Scientist: The surface our binder covers is mostly a sheet of beta strands, rich in valine, leucine and isoleucine, with a little helix and loop alongside. It belongs to a bacterial iron-only hydrogenase system regulator.

The target sequence is: MEKRIGVVAILIQGRESVDQVNHILSSHNHIIQGRLGMPFRDKGVQVISLVVEGTTDQIGALTGPLGRLAGVQVKSVLTGYREDANENTEPS

The starting design, a helical minibinder of 67 residues, is: NEEEEEEEIERILFMGMLVVLSRLLYAWRQGGGFISREDLRELIEEMMREVKNEEMREMLREMLEEL

Here is the predicted structure of the unmutated complex.
């Protein structure tokens, strides 16, 4: 089981997808450690920034659907894979 | 043009990520237990590898120096 910490930025243009973004975030609340919203009124966009903790699959299950929404763009960075010296039974 | 618009989007996303990183750095300095110094370093270094703008990369390098 690989756990990573990630920073995710979600740019939302307009209001078409805002409800869907909120639903997706609610569905993945268990991996979200913190979030901040930032309006950029001069540009007609807002950014939601997240700190997440989870496996690559869990984080991808959040970022993938967000990136498919109209007017929504997602960027993320994750910590590297962490190995524990005493875990020798991980599936391979 | 598409290059200029793409660069502006990257700048906005970078600012969003930078704000969160700054909050994490502050929490780490206050003795918060959630994120380690090593995790912060890795996040900042991953961002440095992904940004193409040297000004943005220098901002991230300065954050690393505060660790």
């Amino acid at each position: 089981m690989e756990k990573r910490i990630g920073v995710v930025a979600i740019l939302i243009q307009g209001r078409e997808s805002v409800d869907q973004v909120n639903h997706i975030l609610s569905s993945h609340n268990h991996i979200i450690q913190g979030r901040l919203g930032m309006p950029f009124r001069d540009k007609g966009v807002q950014v939601i920034s997240l700190v997440v903790e989870g496996t690559t699959d869990q984080i991808g299950a959040l970022t993938g659907p967000l990136g498919r929404l109209a007017g929504v763009q997602v960027k993320s960075v994750l910590t590297g894979y962490r190995e524990d010296a005493n875990e020798n039974t991980e599936p391979s | 043009n598409e290059e200029e618009e793409e660069e502006e989007i990257e700048r906005i996303l970078f600012m969003g990520m930078l704000v969160v990183l700054s909050r994490l750095l502050y929490a780490w300095r206050q003795g918060g237990g959630f994120i380690s110094r090593e995790d912060l370093r890795e996040l900042i270094e991953e961002m440095m590898r992904e940004v193409k703008n040297e000004e943005m990369r220098e901002m991230l390098r300065e954050m690393l120096e505060e660790l």

Colleague: None of these binders has been made or tested, so all the structures and binding effects are predictions. The binder's first helix lies across the sheet, and its second covers target I5 and the stretch from V77 to G80. Each mutant is compared with the reference, meaning the best design so far.

Scientist: What does L43I do in the binder's second helix?

Colleague: Predicted binding is weaker. Leucine rests against target I5, V7, V77, L78 and T79, while isoleucine keeps only V7 and T79. The two are equal in size, so shape is the likely cause: branching next to the backbone seems to fill this hollow less well.

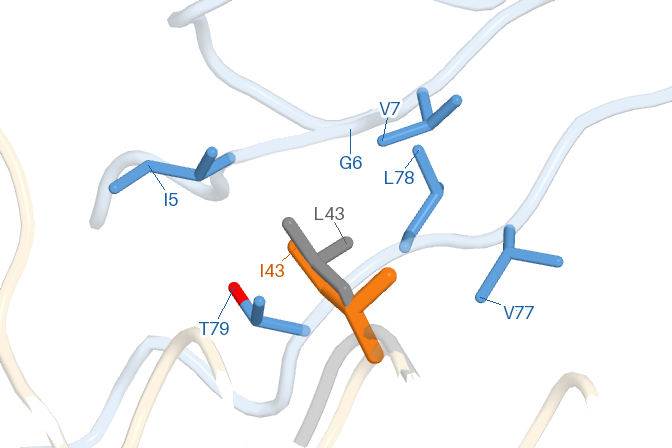
Binder L43I near target I5, V7, V77 and T79, with the old side chain gray, the new one orange and target residues blue. Here and below, any dashes link polar atoms that lie close in one sampled model; only those that persist from model to model count as bonds in the text.

Scientist: And M47G, a turn further along?

Colleague: Computed binding hardly moves, so methionine stays. Glycine gives up most of the contact with target V77, and elsewhere binder M17 loses several partners while binder M15 picks up target F40. The M47 side chain appears dispensable.

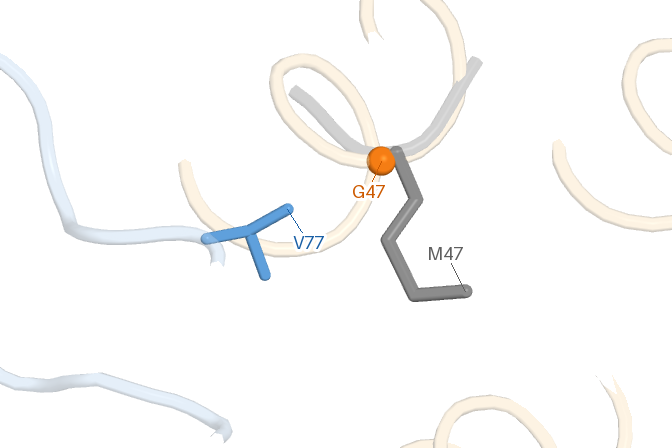
Binder M47G beside target V77.

Scientist: How about L13I in the first helix together with E62R in the third?

Colleague: The pair comes out level in the prediction and is not kept. Binder L13 touches target A9, I10, L11 and K75, whereas isoleucine holds just L11 and K75. Position 62 has no lasting contact with either charge.

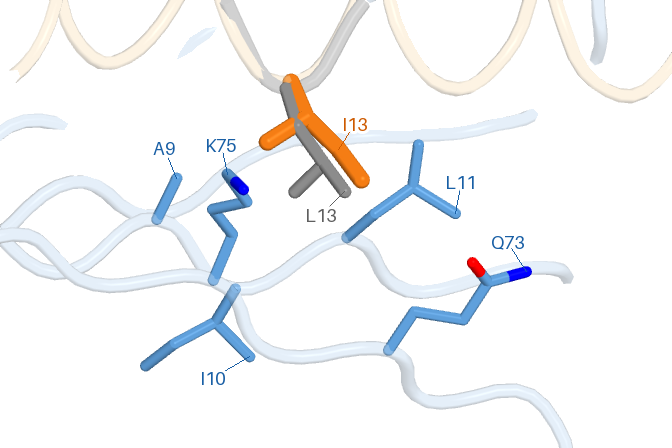
Binder L13I among target A9, I10, L11 and K75.

Scientist: What if the binder's first helix carries E10D?

Colleague: The modelled interface is essentially unchanged, and the reference stands. Both acids only graze target K75, so shortening the side chain probably has little to disturb.

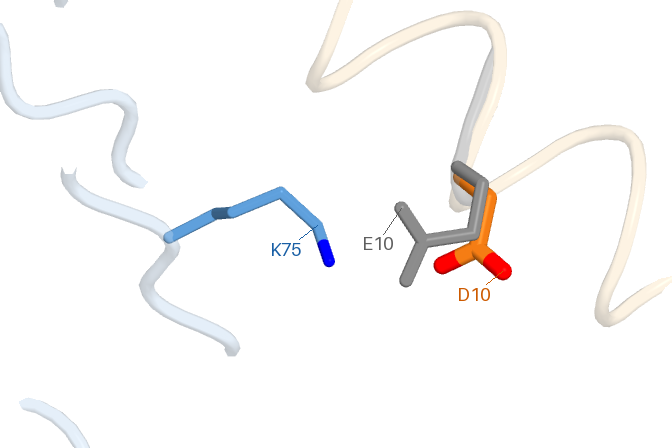
Binder E10D next to target K75.

Scientist: What happens with V20I, further along that helix?

Colleague: Predicted binding is stronger, and this mutant becomes the reference. Valine lies against target V7 and S49, while isoleucine meets S49, L50 and V51. Its extra carbon plausibly extends the nonpolar packing along that strand.

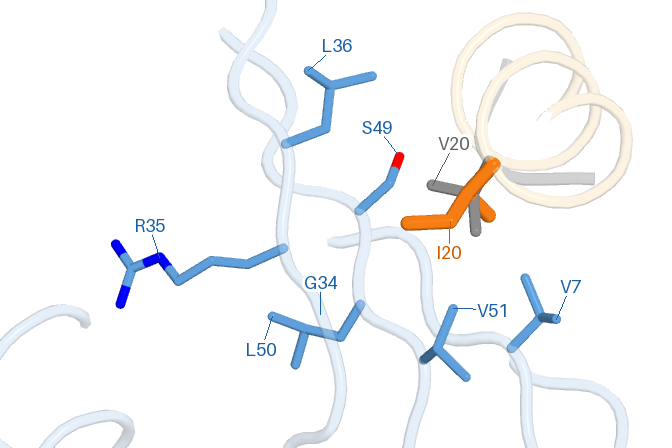
Binder V20I with target V7, S49, L50 and V51.

Scientist: And G16L, one turn earlier?

Colleague: Computed binding drops sharply, so glycine stays. The backbone of binder G16 hydrogen bonds to target S49, but with leucine the binder cannot be placed reliably, leaving no new contacts to interpret. My inference is that the helix runs too close to the sheet here to admit a side chain.

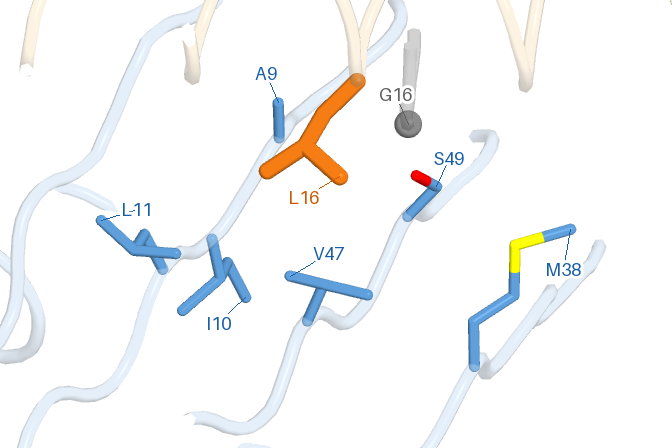
Binder G16L amid target A9, L11, M38, V47 and S49.

Scientist: What does the binder swap L13I do by itself?

Colleague: It leaves predicted binding about where it is and is not adopted. Isoleucine keeps target L11 and trades A9 and I10 for K75. This site seems to accept either branching pattern.

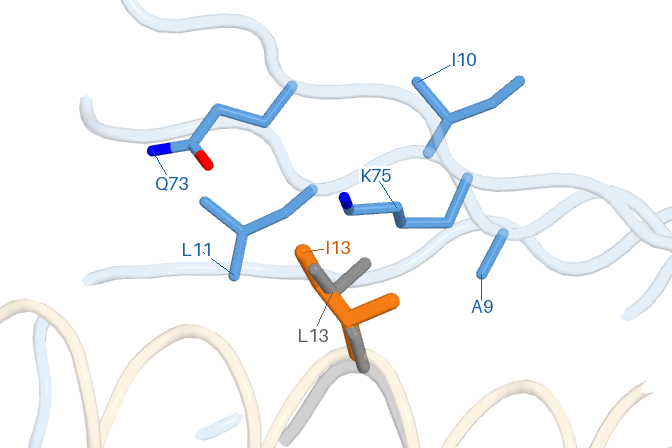
Binder L13I beside target A9, I10, L11 and K75.

Scientist: Back in the second helix, how does L43F fare?

Colleague: It comes out far behind in the prediction. In the reference, binder L43 nestles among target I5, G6, V7, V77, L78 and T79, and with phenylalanine no trustworthy arrangement of the complex emerges. The ring is hydrophobic too, but probably too bulky and rigid for that space.

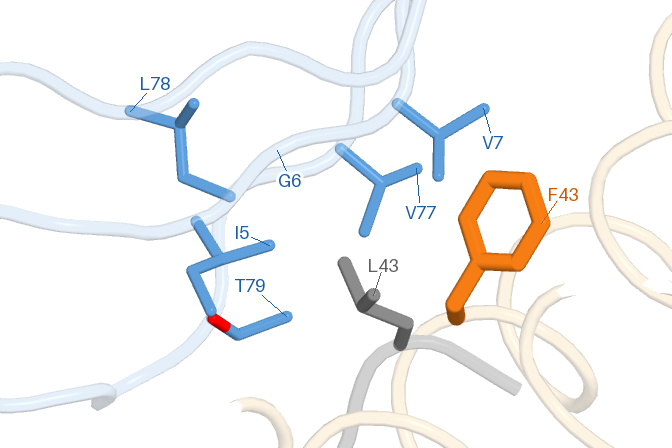
Binder L43F with target I5 to V7 and V77 to T79.

Scientist: What about I20E in the first helix, combined with E38M in the second?

Colleague: The modelled interface deteriorates, and neither swap is kept. Glutamate still reaches target S49, L50 and V51 and adds V7, while binder V19 loses target L36. Position 38 makes no stable contact before or after. Taking a charge out of water and setting it among valines is costly, which could explain the loss, though the two swaps are not separated.

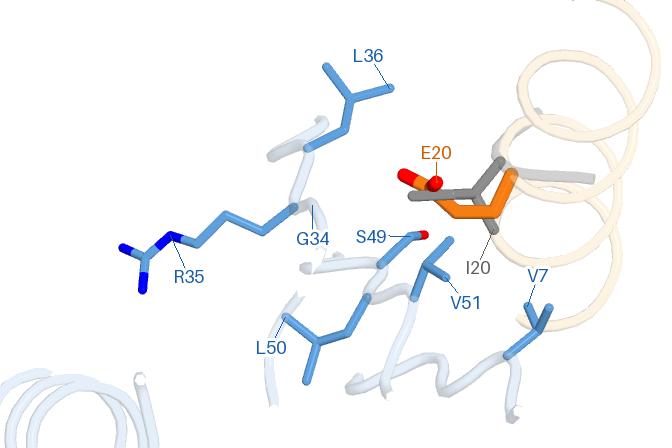
Binder I20E near target V7, S49, L50 and V51.

Scientist: How does the first helix take G16S?

Colleague: Predicted binding is much weaker. The backbone hydrogen bond to target S49 survives and serine adds a contact with target V47, while binder L21 loses target V7. Those changes alone don't explain so large a loss. Together with the leucine result, it suggests that even a small side chain crowds this spot.

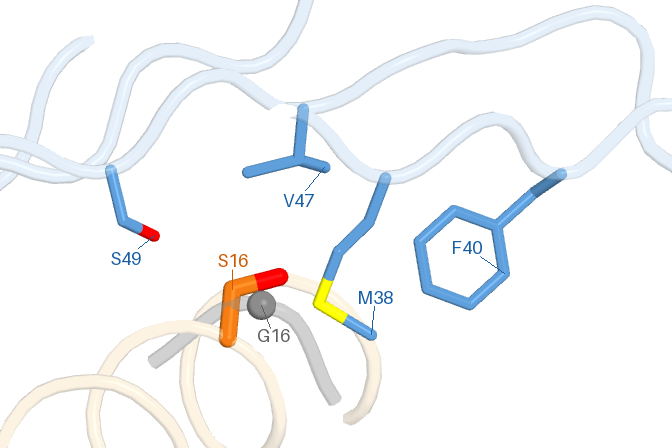
Binder G16S among target M38, F40, V47 and S49.

Scientist: And E42D in the binder's second helix?

Colleague: Computed binding holds steady, so glutamate remains. Both acids touch target T79 and hydrogen bond to the backbone of target G80, and aspartate adds a salt bridge to target R82. An ion pair on a loop may be worth little because water competes for both charges.

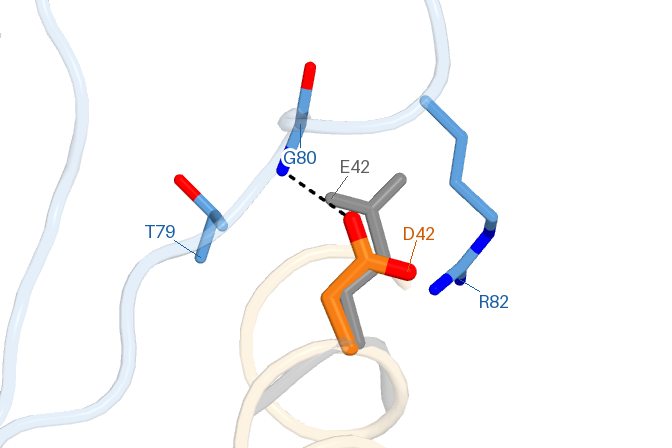
Binder E42D beside target T79, G80 and R82.

Scientist: What comes of F14Y in the first helix?

Colleague: The modelled interface improves, so the reference now carries both V20I and F14Y. Phenylalanine has no consistent partner, whereas tyrosine leans on target K75. Binder I20 also gains target R35, and binder L21 loses target V7. A ring with a polar tip may suit lysine, whose hydrocarbon stem ends in a charge.

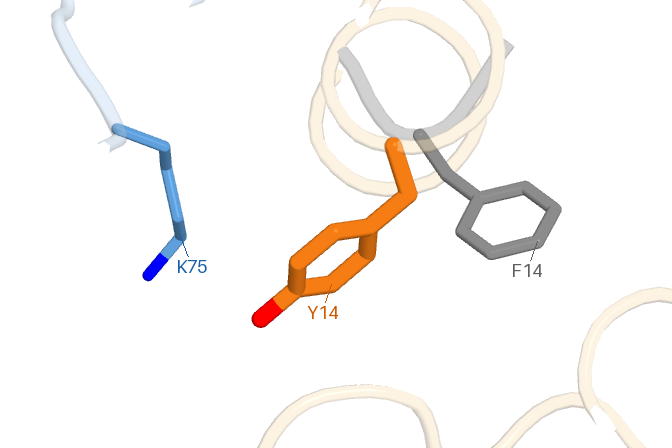
Binder F14Y next to target K75.

Scientist: Suppose the first helix gets L24D and the second gets E50N?

Colleague: Computed binding goes down steeply, and both are discarded. Binder L24 covers target V51, but aspartate finds no stable partner. Position 50 loses its faint touch on target V77. Other contacts shift too, with binder R23 gaining a hydrogen bond to the backbone of target R35 and binder L43 losing target V7. I suspect the lost hydrophobic contact at position 24, but a double mutant cannot settle that.

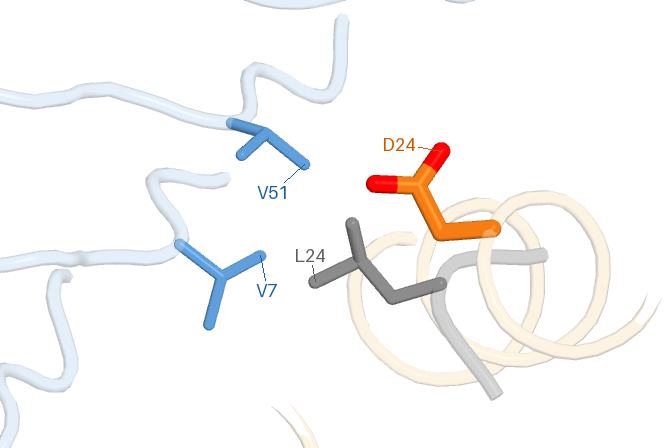
Binder L24D with target V7 and V51.

Scientist: What about F34P, in the loop between those helices?

Colleague: The prediction is roughly a tie, and the reference keeps phenylalanine. Its ring touches target I5, Q33, V51 and E53, and proline maintains none of those contacts. The contacts don't explain the tie, but it warns that a residue with many neighbours need not be essential.

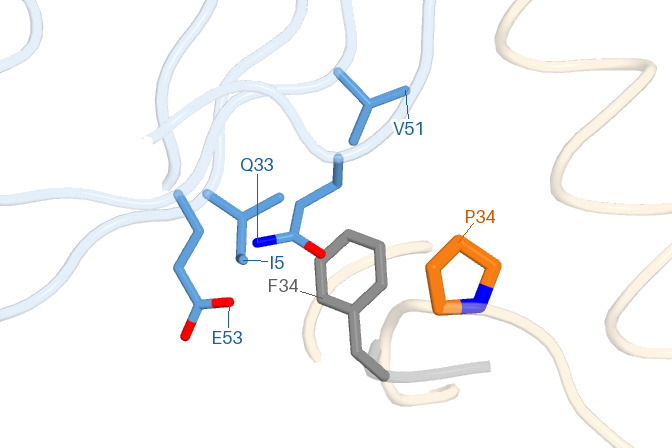
Binder F34P near target I5, Q33, V51 and E53.

Scientist: And L43W in the binder's second helix?

Colleague: Predicted binding is far weaker. Leucine fits against the target strands bearing I5 and V77, whereas tryptophan leaves the binder's placement uncertain. With isoleucine and phenylalanine also behind, this site appears selective for both size and shape.

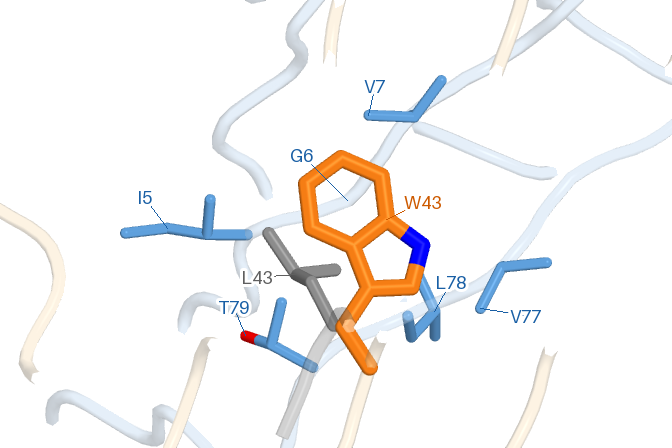
Binder L43W among target I5, V7, V77, L78 and T79.

Scientist: How does L13I do alongside D39V in the second helix?

Colleague: There is no real change in computed binding, and neither carries forward. Binder I13 keeps target A9 and L11, gives up I10, and adds Q73, V74 and K75. At binder position 39, valine retains target I5 but loses the aspartate's contact with T79. The swaps could each be neutral, or they could offset one another.

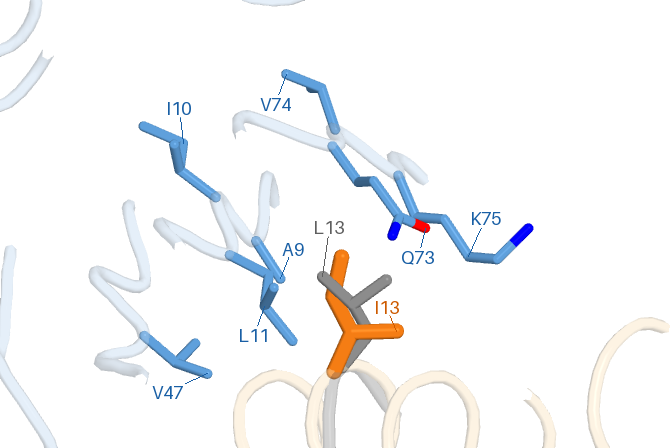
Binder L13I with target A9, L11, Q73, V74 and K75.

Scientist: And I9R with L13I, a turn apart in the first helix?

Colleague: That mutant comes out ahead in the prediction and becomes the reference. Binder I9 touches target L11, and arginine keeps that contact while reaching target Q13. Binder I13 again spans target A9, L11 and Q73 to K75, although binder L43 loses target G6 and V7. Arginine's long stem and polar end may suit a spot where leucine adjoins glutamine. L13I alone is neutral on an earlier reference, which points toward I9R, but the gain could need both.

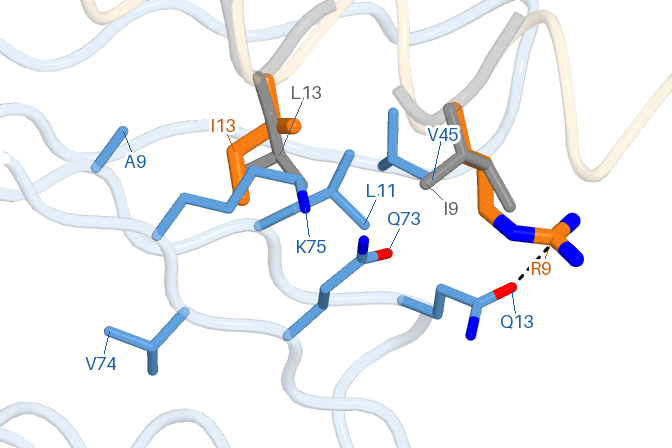
Binder I9R and L13I near target A9, L11, Q13, Q73 and K75.

Scientist: Which design is best overall?

Colleague: That one, carrying I9R, L13I, F14Y and V20I. Its predicted binding is far stronger than the starting design's, and its interface is modelled with confidence.

Its sequence is: NEEEEEEERERIIYMGMLVILSRLLYAWRQGGGFISREDLRELIEEMMREVKNEEMREMLREMLEEL

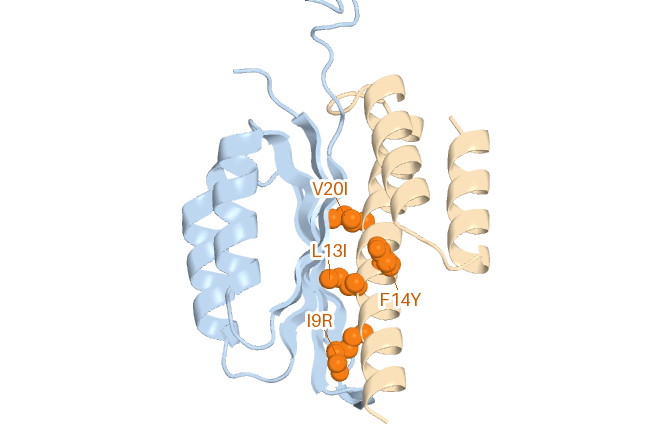
The whole final complex, with the target pale blue, the binder pale orange and side chains that differ from the start as orange spheres.

Scientist: So what does this target want from a binder?

Colleague: The predictions favor a helix lying close against the sheet, with glycine at binder position 16 facing target S49. Around it go hydrophobic side chains: binder I12, M17, V19 and L24, leucine or isoleucine at 13, and isoleucine rather than valine at 20. On the second helix, they favor leucine at 43, against target I5 and V77 to T79.

Toward the edges, they favor side chains that are partly polar, namely binder Y14 by target K75 and, in company with I13, binder R9 by target Q13. Binder E8 also pairs with target K43, though that position is never varied. Binder positions 10, 34, 42 and 47 tolerate their swaps without a predicted gain.

The clearest things to avoid in the binder are a side chain at 16, even serine, and an aromatic ring or isoleucine at 43. Acids at 20 and 24 also look unfavorable, though that evidence comes only from paired swaps.